The starting design was a 69-residue minibinder, modelled against an mRNA interferase from a Chloroflexota bacterium.

Target sequence: MKRGEIYFANLDPTQGSEQRGVRPVLVVQRNEISEFTRTVVVVPFTASQVEKYRQLPSGVYVAKGVGGLREESVALCHQIRTVDRARLLNLIGELPTDVMDEIEAAMAFTLEIDLIDED

Starting binder sequence: NNKMSKEEKRRRAERLVAFIALLRQFRAAIHEGDLERAKEVYEEARERFPEYKRMLRRMERKIKELEAQ

Predicted complex (target, then binder):
Amino acid sequence: MKRGEIYFANLDPTQGSEQRGVRPVLVVQRNEISEFTRTVVVVPFTASQVEKYRQLPSGVYVAKGVGGLREESVALCHQIRTVDRARLLNLIGELPTDVMDEIEAAMAFTLEIDLIDED
Amino acid sequence: NNKMSKEEKRRRAERLVAFIALLRQFRAAIHEGDLERAKEVYEEARERFPEYKRMLRRMERKIKELEAQ
């Protein structure tokens, strides 16, 4: 598995407003981390309330068909989480780099990470 | 981050939100095949947000890739 790949994943059990069930997730960790751990850092997608979620700075809209997604979706970077690799089922596809740039900016906003380059 | 003033944290958040809006416009232009619009968005991003140097270089690289096609 690599950063930018999308898998179906079983996210149950979950609580409250957490994304639940079998759904697409985006792998967002550095590839090098995969050599050292059984966990994977992922961002879930939702196909529900797309117009609401795509307006959030933490949301990234992905059109139907991009990355193998069957429906237009939003990556919910504010629901970033760690899951065991066993939760990843099948590979669906991989996001283009321009979408991954938006994911990076959305995660940076969500986590208060500074994107400003220091010289 | 906790070393920055509350006002500076808010300012940085607002700037990042505005930059994200330009990234969205950039990707939309690329998806539509509108290279001239993508260049306009890139130039605006470069002028308004010079502090995001790595992201700006990625945008420029994408434009150059598309020009080579």
């Amino acid at each position: 598995m690599k950063r930018g790949e999308i898998y179906f994943a079983n996210l149950d059990p979950t609580q409250g407003s957490e994304q639940r069930g079998v759904r697409p997730v985006l792998v967002v960790q550095r590839n090098e981390i995969s050599e050292f751990t059984r966990t994977v850092v992922v961002v879930p997608f939702t196909a529900s309330q797309v117009e609401k979620y795509r307006q959030l700075p933490s949301g990234v809209y992905v059109a139907k068909g991009v990355g193998g997604l069957r429906e237009e979706s939003v990556a919910l970077c504010h629901q970033i989480r760690t899951v065991d690799r066993a939760r990843l089922l099948n590979l669906i596809g991989e996001l283009p780099t321009d979408v991954m740039d938006e994911i990076e900016a959305a995660m940076a906003f969500t986590l208060e990470i500074d994107l400003i380059d220091e010289d | 981050n906790n070393k920055m003033s509350k006002e500076e944290k808010r300012r940085r958040a607002e700037r990042l939100v505005a930059f994200i809006a330009l990234l969205r416009q950039f990707r939309a232009a690329i998806h539509e095949g509108d290279l001239e619009r993508a260049k306009e968005v890139y130039e605006e991003a470069r002028e308004r947000f010079p502090e995001y140097k790595r992201m700006l270089r990625r945008m420029e690289r994408k434009i150059k890739e598309l020009e080579a096609q």

The binder sat on the target with its first and third helices and the loop before the third. Along helix 1, its L16, V17 and I20 covered a nonpolar patch formed by the target's P57, A105, A108 and F109, while its R24 hydrogen-bonded to the target's backbone. The loop lay against the target's L115 and I116, and basic side chains on both helices paired with acidic target residues.

All structures and binding outcomes described here were computed, not measured. Each mutant was built on and compared with the reference, the best design up to that point.

The first mutant changed K to A at position 9, where the helix 1 lysine only brushed the target's E112. With this substitution, the binder was predicted to hold the target less firmly. Alanine also grazed E112, but the loss of a positive charge near that acid may have mattered.

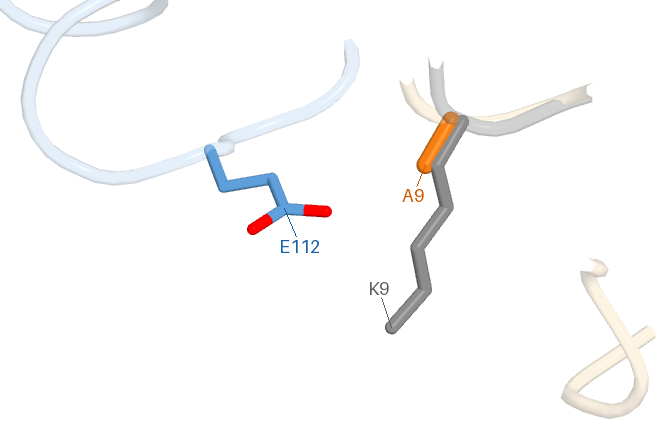
K to A at binder position 9 beside target E112, with the old side chain in gray, the new one in orange and target residues in blue. These views use one predicted model apiece and draw its polar contacts as dashes; only those that persist from model to model count as bonds in the text.

Next came R to H at position 12. The arginine formed a salt bridge with the target's D114 and rested on its I116. After the change, predicted affinity was about the same. Histidine hardly reached either residue, which suggested that the salt bridge was dispensable.

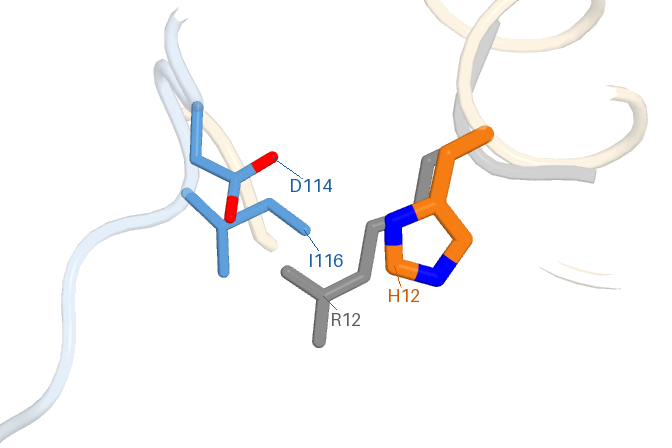
R to H at binder position 12, with target D114 and I116.

R to V at position 27 replaced a helix 1 arginine that lay against the target's D98, V99 and E102, formed a salt bridge with E102 and hydrogen-bonded to the backbone of Y61. When valine was introduced, the modelled complex was tighter. Valine kept contact with D98 and E102, while the binder's L23 now met E102 and its H31 hydrogen-bonded to D98. The shorter side chain probably let this stretch of helix settle against the target. This mutant became the reference.

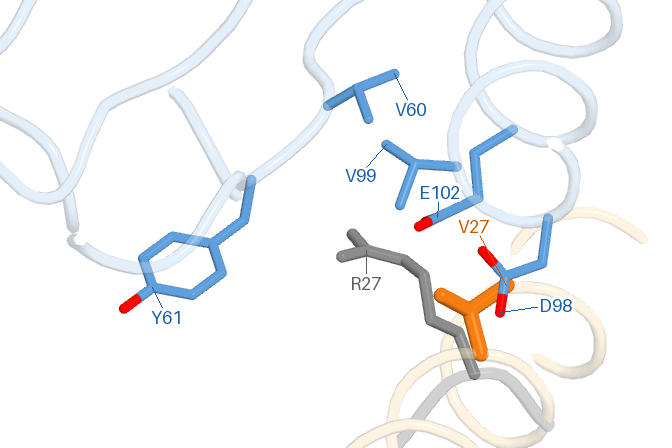
R to V at binder position 27, with target V60, Y61, D98, V99 and E102.

A to Y at position 13 enlarged a helix 1 residue that just touched the target's F109. The computed verdict was far worse, and no reliable binding pose emerged. There may have been no room for an aromatic ring so close to F109.

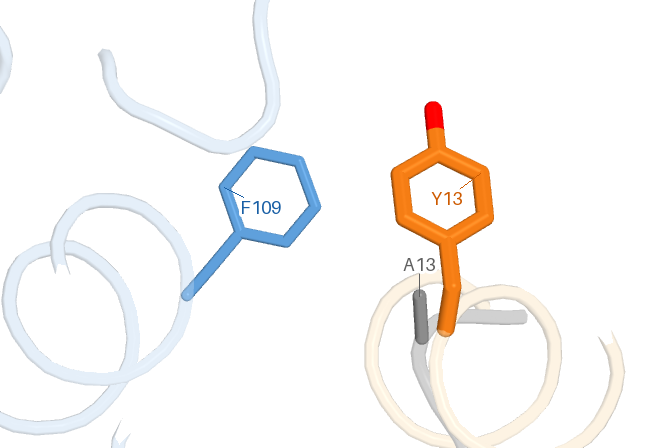
A to Y at binder position 13, with target F109.

In helix 3, R to F at position 58 removed an arginine that formed salt bridges with the target's D101 and E104. The model returned severely impaired binding and could not place the binder with confidence. Phenylalanine offers carboxylates neither a positive charge nor a hydrogen-bond donor, a likely reason for the loss.

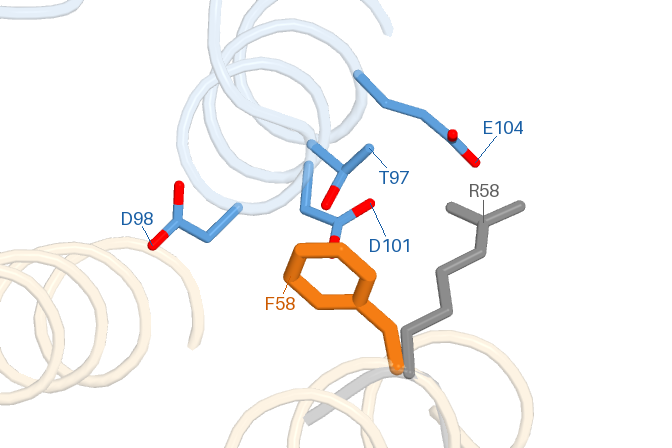
R to F at binder position 58, laid onto the earlier design's pose, with target T97, D98, D101 and E104.

V to I at position 27 added one carbon to the side chain resting on the target's D98 and E102. With isoleucine, the binder was predicted to hold the target far less firmly, and its pose was uncertain. Size alone could not explain this, since the longer arginine had been accommodated. Perhaps arginine could bend away where a stiff, branched side chain larger than valine could not.

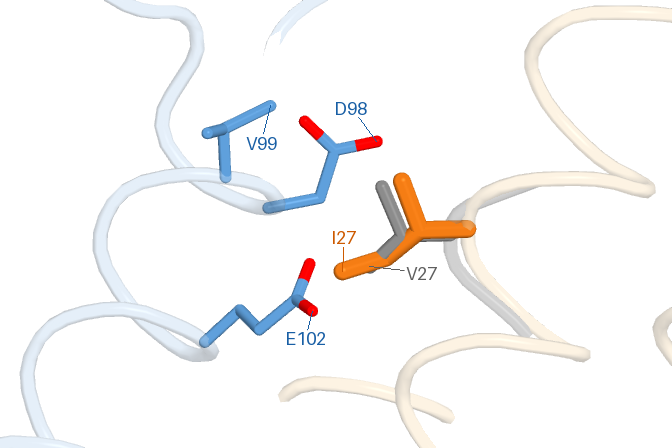
V to I at binder position 27, with target D98, V99 and E102.

The next substitution was R to F at position 24, whose arginine hydrogen-bonded to the backbone of the target's R54, L56 and G59. Afterwards the expected affinity was much lower, with no dependable pose. Arginine can donate hydrogen bonds to several backbone carbonyls at once, and a phenyl ring would presumably have left them without a partner.

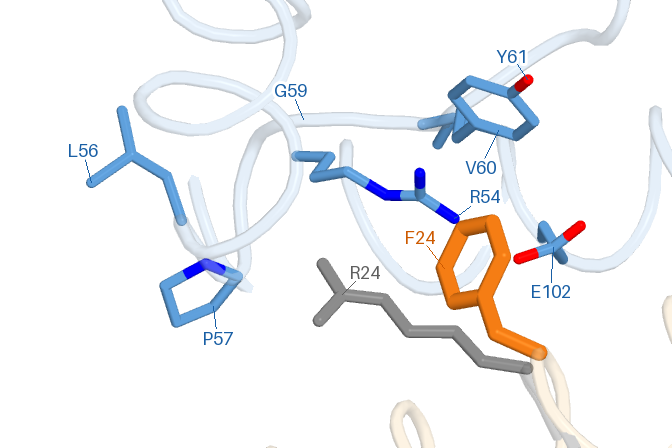
R to F at binder position 24, laid onto the earlier design's pose, with target R54, L56, P57, G59, V60, Y61 and E102.

K to N at position 9 altered a lysine that, in the current reference, formed a salt bridge with the target's E112. When asparagine was introduced, the modelled complex was weaker. It made only glancing contact with E112. As with alanine, a short neutral side chain apparently could not stand in for lysine's reach and charge.

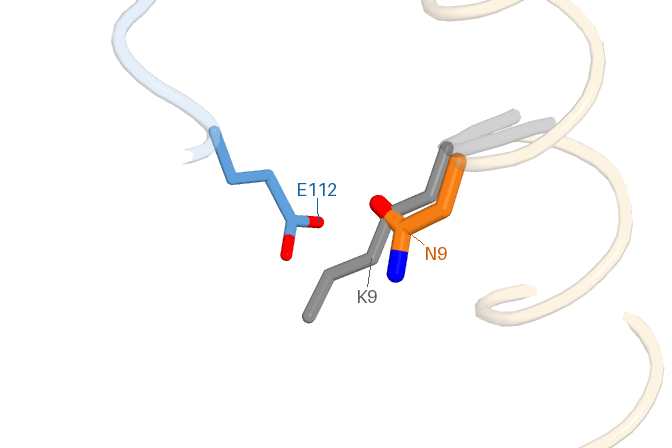
K to N at binder position 9, with target E112.

M to F at position 55 changed a helix 3 residue that leaned on the target's D101. The prediction came out better. The ring retained D101 and also reached the target's E104, A105 and L115, so it probably filled space that methionine had left open at the edge of the nonpolar patch. This mutant became the reference, carrying V27 and F55.

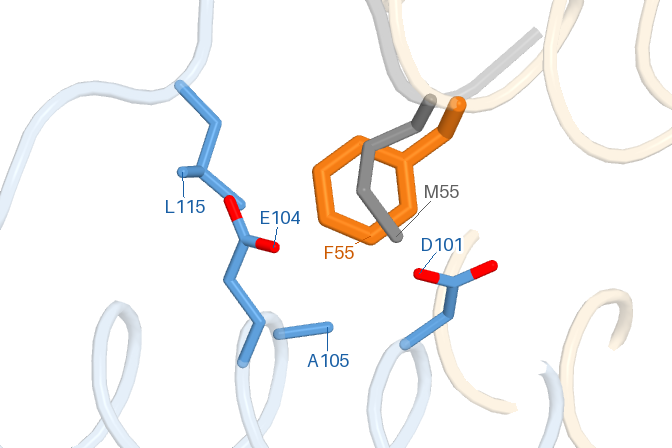
M to F at binder position 55, with target D101, E104, A105 and L115.

L to M at position 16 exchanged the helix 1 residue lying on the target's F109. The model indicated essentially unaltered binding. Methionine touched the target's A108, F109 and L115, while the binder's F19 picked up L115 and its I20 picked up F109. The extra contacts brought no clear gain, so either nonpolar side chain seemed adequate, and leucine was kept.

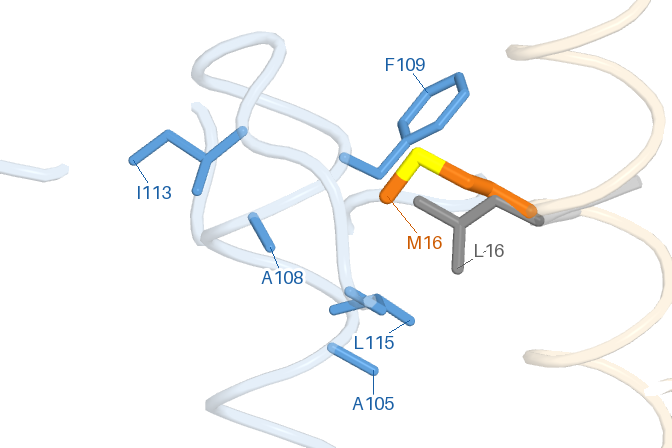
L to M at binder position 16, with target A105, A108, F109, I113 and L115.

One mutant combined A to L at position 21 with Q to E at position 25. Both sat in helix 1, and neither old residue was in steady contact with the target. With the pair, the binder was predicted to hold the target more firmly. The new residues made no steady contact either, although the binder's L23 gained contact with the target's D101. The contacts did not readily explain the improvement, and neither substitution could be credited alone. Both joined V27 and F55 in the new reference.

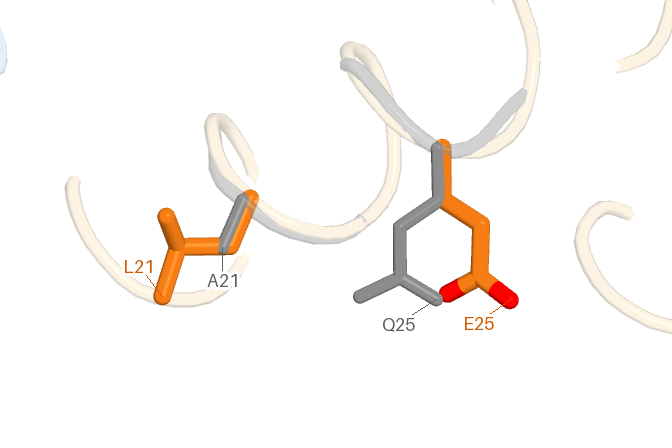
A to L at binder position 21 and Q to E at position 25, with no target residue close enough to be drawn.

H to N at position 31 replaced the helix 1 histidine that hydrogen-bonded to the target's D98. After this substitution, computed affinity was lower. Asparagine lost that bond and merely skimmed the target's A63 and V66. Although it can also donate hydrogen bonds, it was probably too short to reach D98.

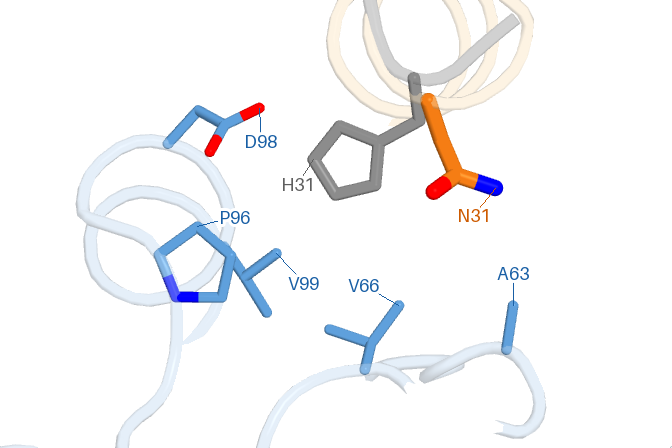
H to N at binder position 31, with target A63, V66, P96, D98 and V99.

R to Y at position 12 again removed the arginine paired with the target's D114. When tyrosine was introduced, the predicted complex was weaker. Tyrosine hydrogen-bonded to the backbone of the target's I113 and L115 and lay against I116. Histidine had given up the same salt bridge without evident cost, so the larger ring may have fitted awkwardly despite its new bonds.

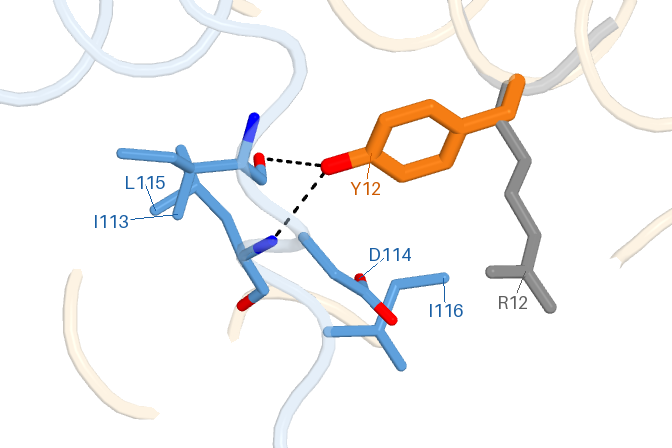
R to Y at binder position 12, with target I113, D114, L115 and I116.

In the binder's loop, E to M at position 51 changed a residue resting on the target's I116. The computed call was no real difference. Methionine stayed on I116, its backbone hydrogen-bonded to that of the target's D117, and the binder's L16 gained contact with the target's A108. Both side chains offer an aliphatic stretch to I116, which may be all this position needed. Glutamate was kept.

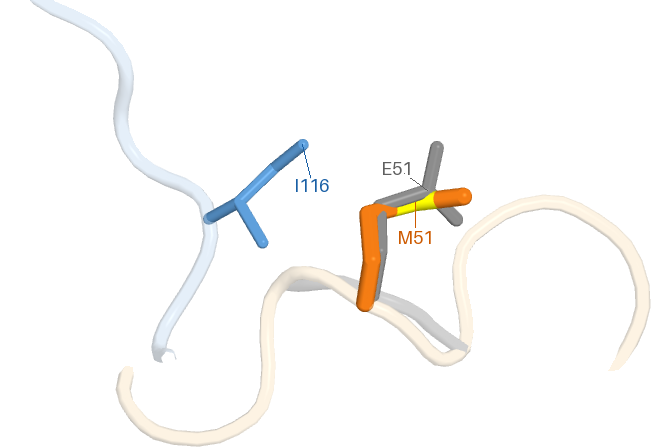
E to M at binder position 51, with target I116.

A to I at position 13 was paired with L to T at position 23. The alanine barely met the target's F109, and the leucine lay across its D101 and E102. The model reported greatly impaired binding, without a trustworthy pose. Isoleucine could have crowded F109, as suspected for tyrosine, or threonine could have fallen short of the target's helix. The two effects could not be separated.

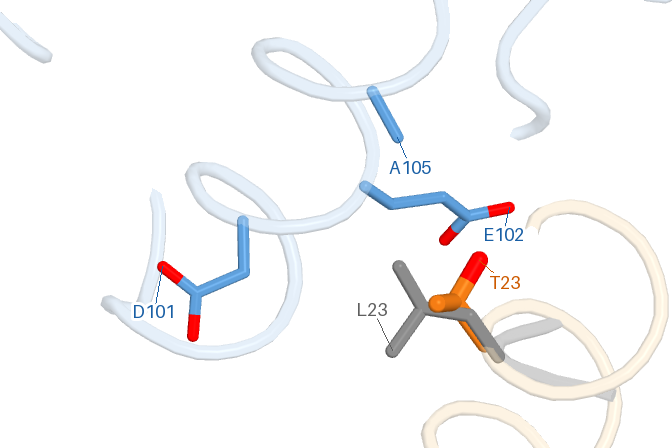
L to T at binder position 23, with target D101, E102 and A105.

L to V at position 23 was then made alone, replacing the same leucine over the target's D101 and E102. With valine, the binder was expected to hold the target far less firmly. Valine kept E102 but lost D101, and new contacts from the binder's I20 to the target's F109 and from its R24 to the target's E102 did not compensate. Valine and threonine are both short and β-branched, which suggested a need for leucine's reach or its greater preference for helices.

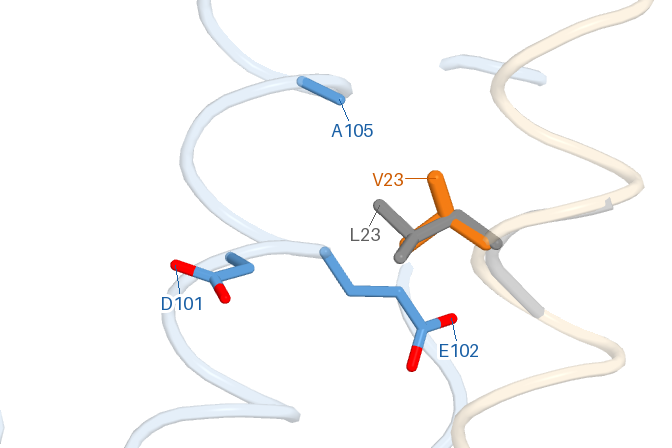
L to V at binder position 23, with target D101, E102 and A105.

R to K at position 24 came with K to Q at position 62. The arginine bonded to the backbone of the target's R54, L56 and G59, while the helix 3 lysine grazed the target's D98. After these substitutions, predicted affinity was much lower. K24 kept only the G59 bond and leaned on the target's E102, and Q62 rested on D98. The binder's I20 gained the target's P57, but its L23 lost D101. The missing backbone bonds were a plausible cause, consistent with the phenylalanine mutant at position 24, though position 62 may have contributed.

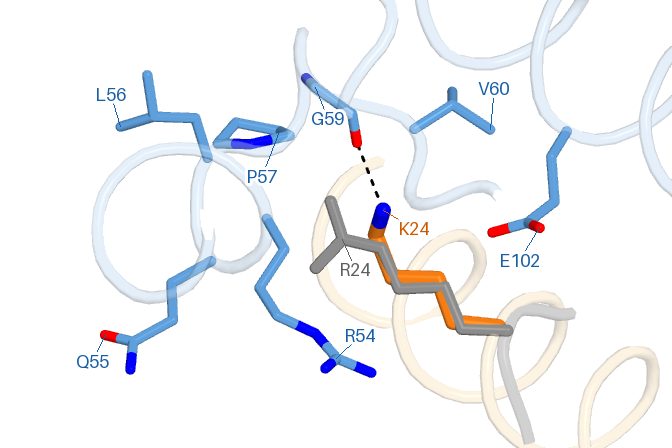
R to K at binder position 24, with target R54, Q55, L56, P57, G59, V60 and E102.

The best design overall carried A to L at position 21, Q to E at position 25, R to V at position 27 and M to F at position 55. It was predicted to bind far better than the starting design, with a confidently modelled interface.

Final binder sequence: NNKMSKEEKRRRAERLVAFILLLREFVAAIHEGDLERAKEVYEEARERFPEYKRFLRRMERKIKELEAQ

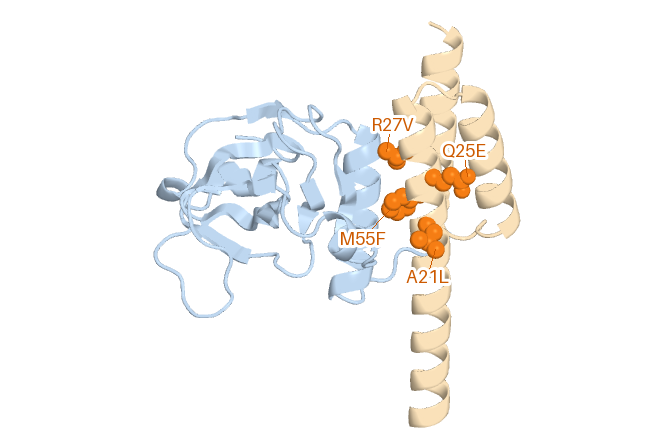
The final complex, with the target in pale blue, the binder in pale orange and side chains that differ from the start as orange spheres.

Against this target, the predictions favored a closely fitted nonpolar core bordered by specific polar contacts. The binder's L16 (or methionine), V17, I20 and Y52 covered the target's P57, A105, F109, L115 and I116, and an aromatic ring at binder position 55 extended that cover. Along the target's helix from D98 to E102, the preferred binder residues were leucine at 23, a compact valine at 27 and a hydrogen-bonding histidine at 31. The binder's polar anchors were arginine at 24 for the target's backbone, arginine at 58 for D101 and E104, and lysine at 9 near E112. Binder positions 12 and 51 allowed some latitude, and L21 with E25 helped as a pair without steadily touching the target.

The predictions argued against bulk at binder position 13, tyrosine at 12, isoleucine at 27 and short branched residues at 23. They also disfavored replacing the arginines at 24 and 58, or putting short neutral side chains at 9 and asparagine at 31.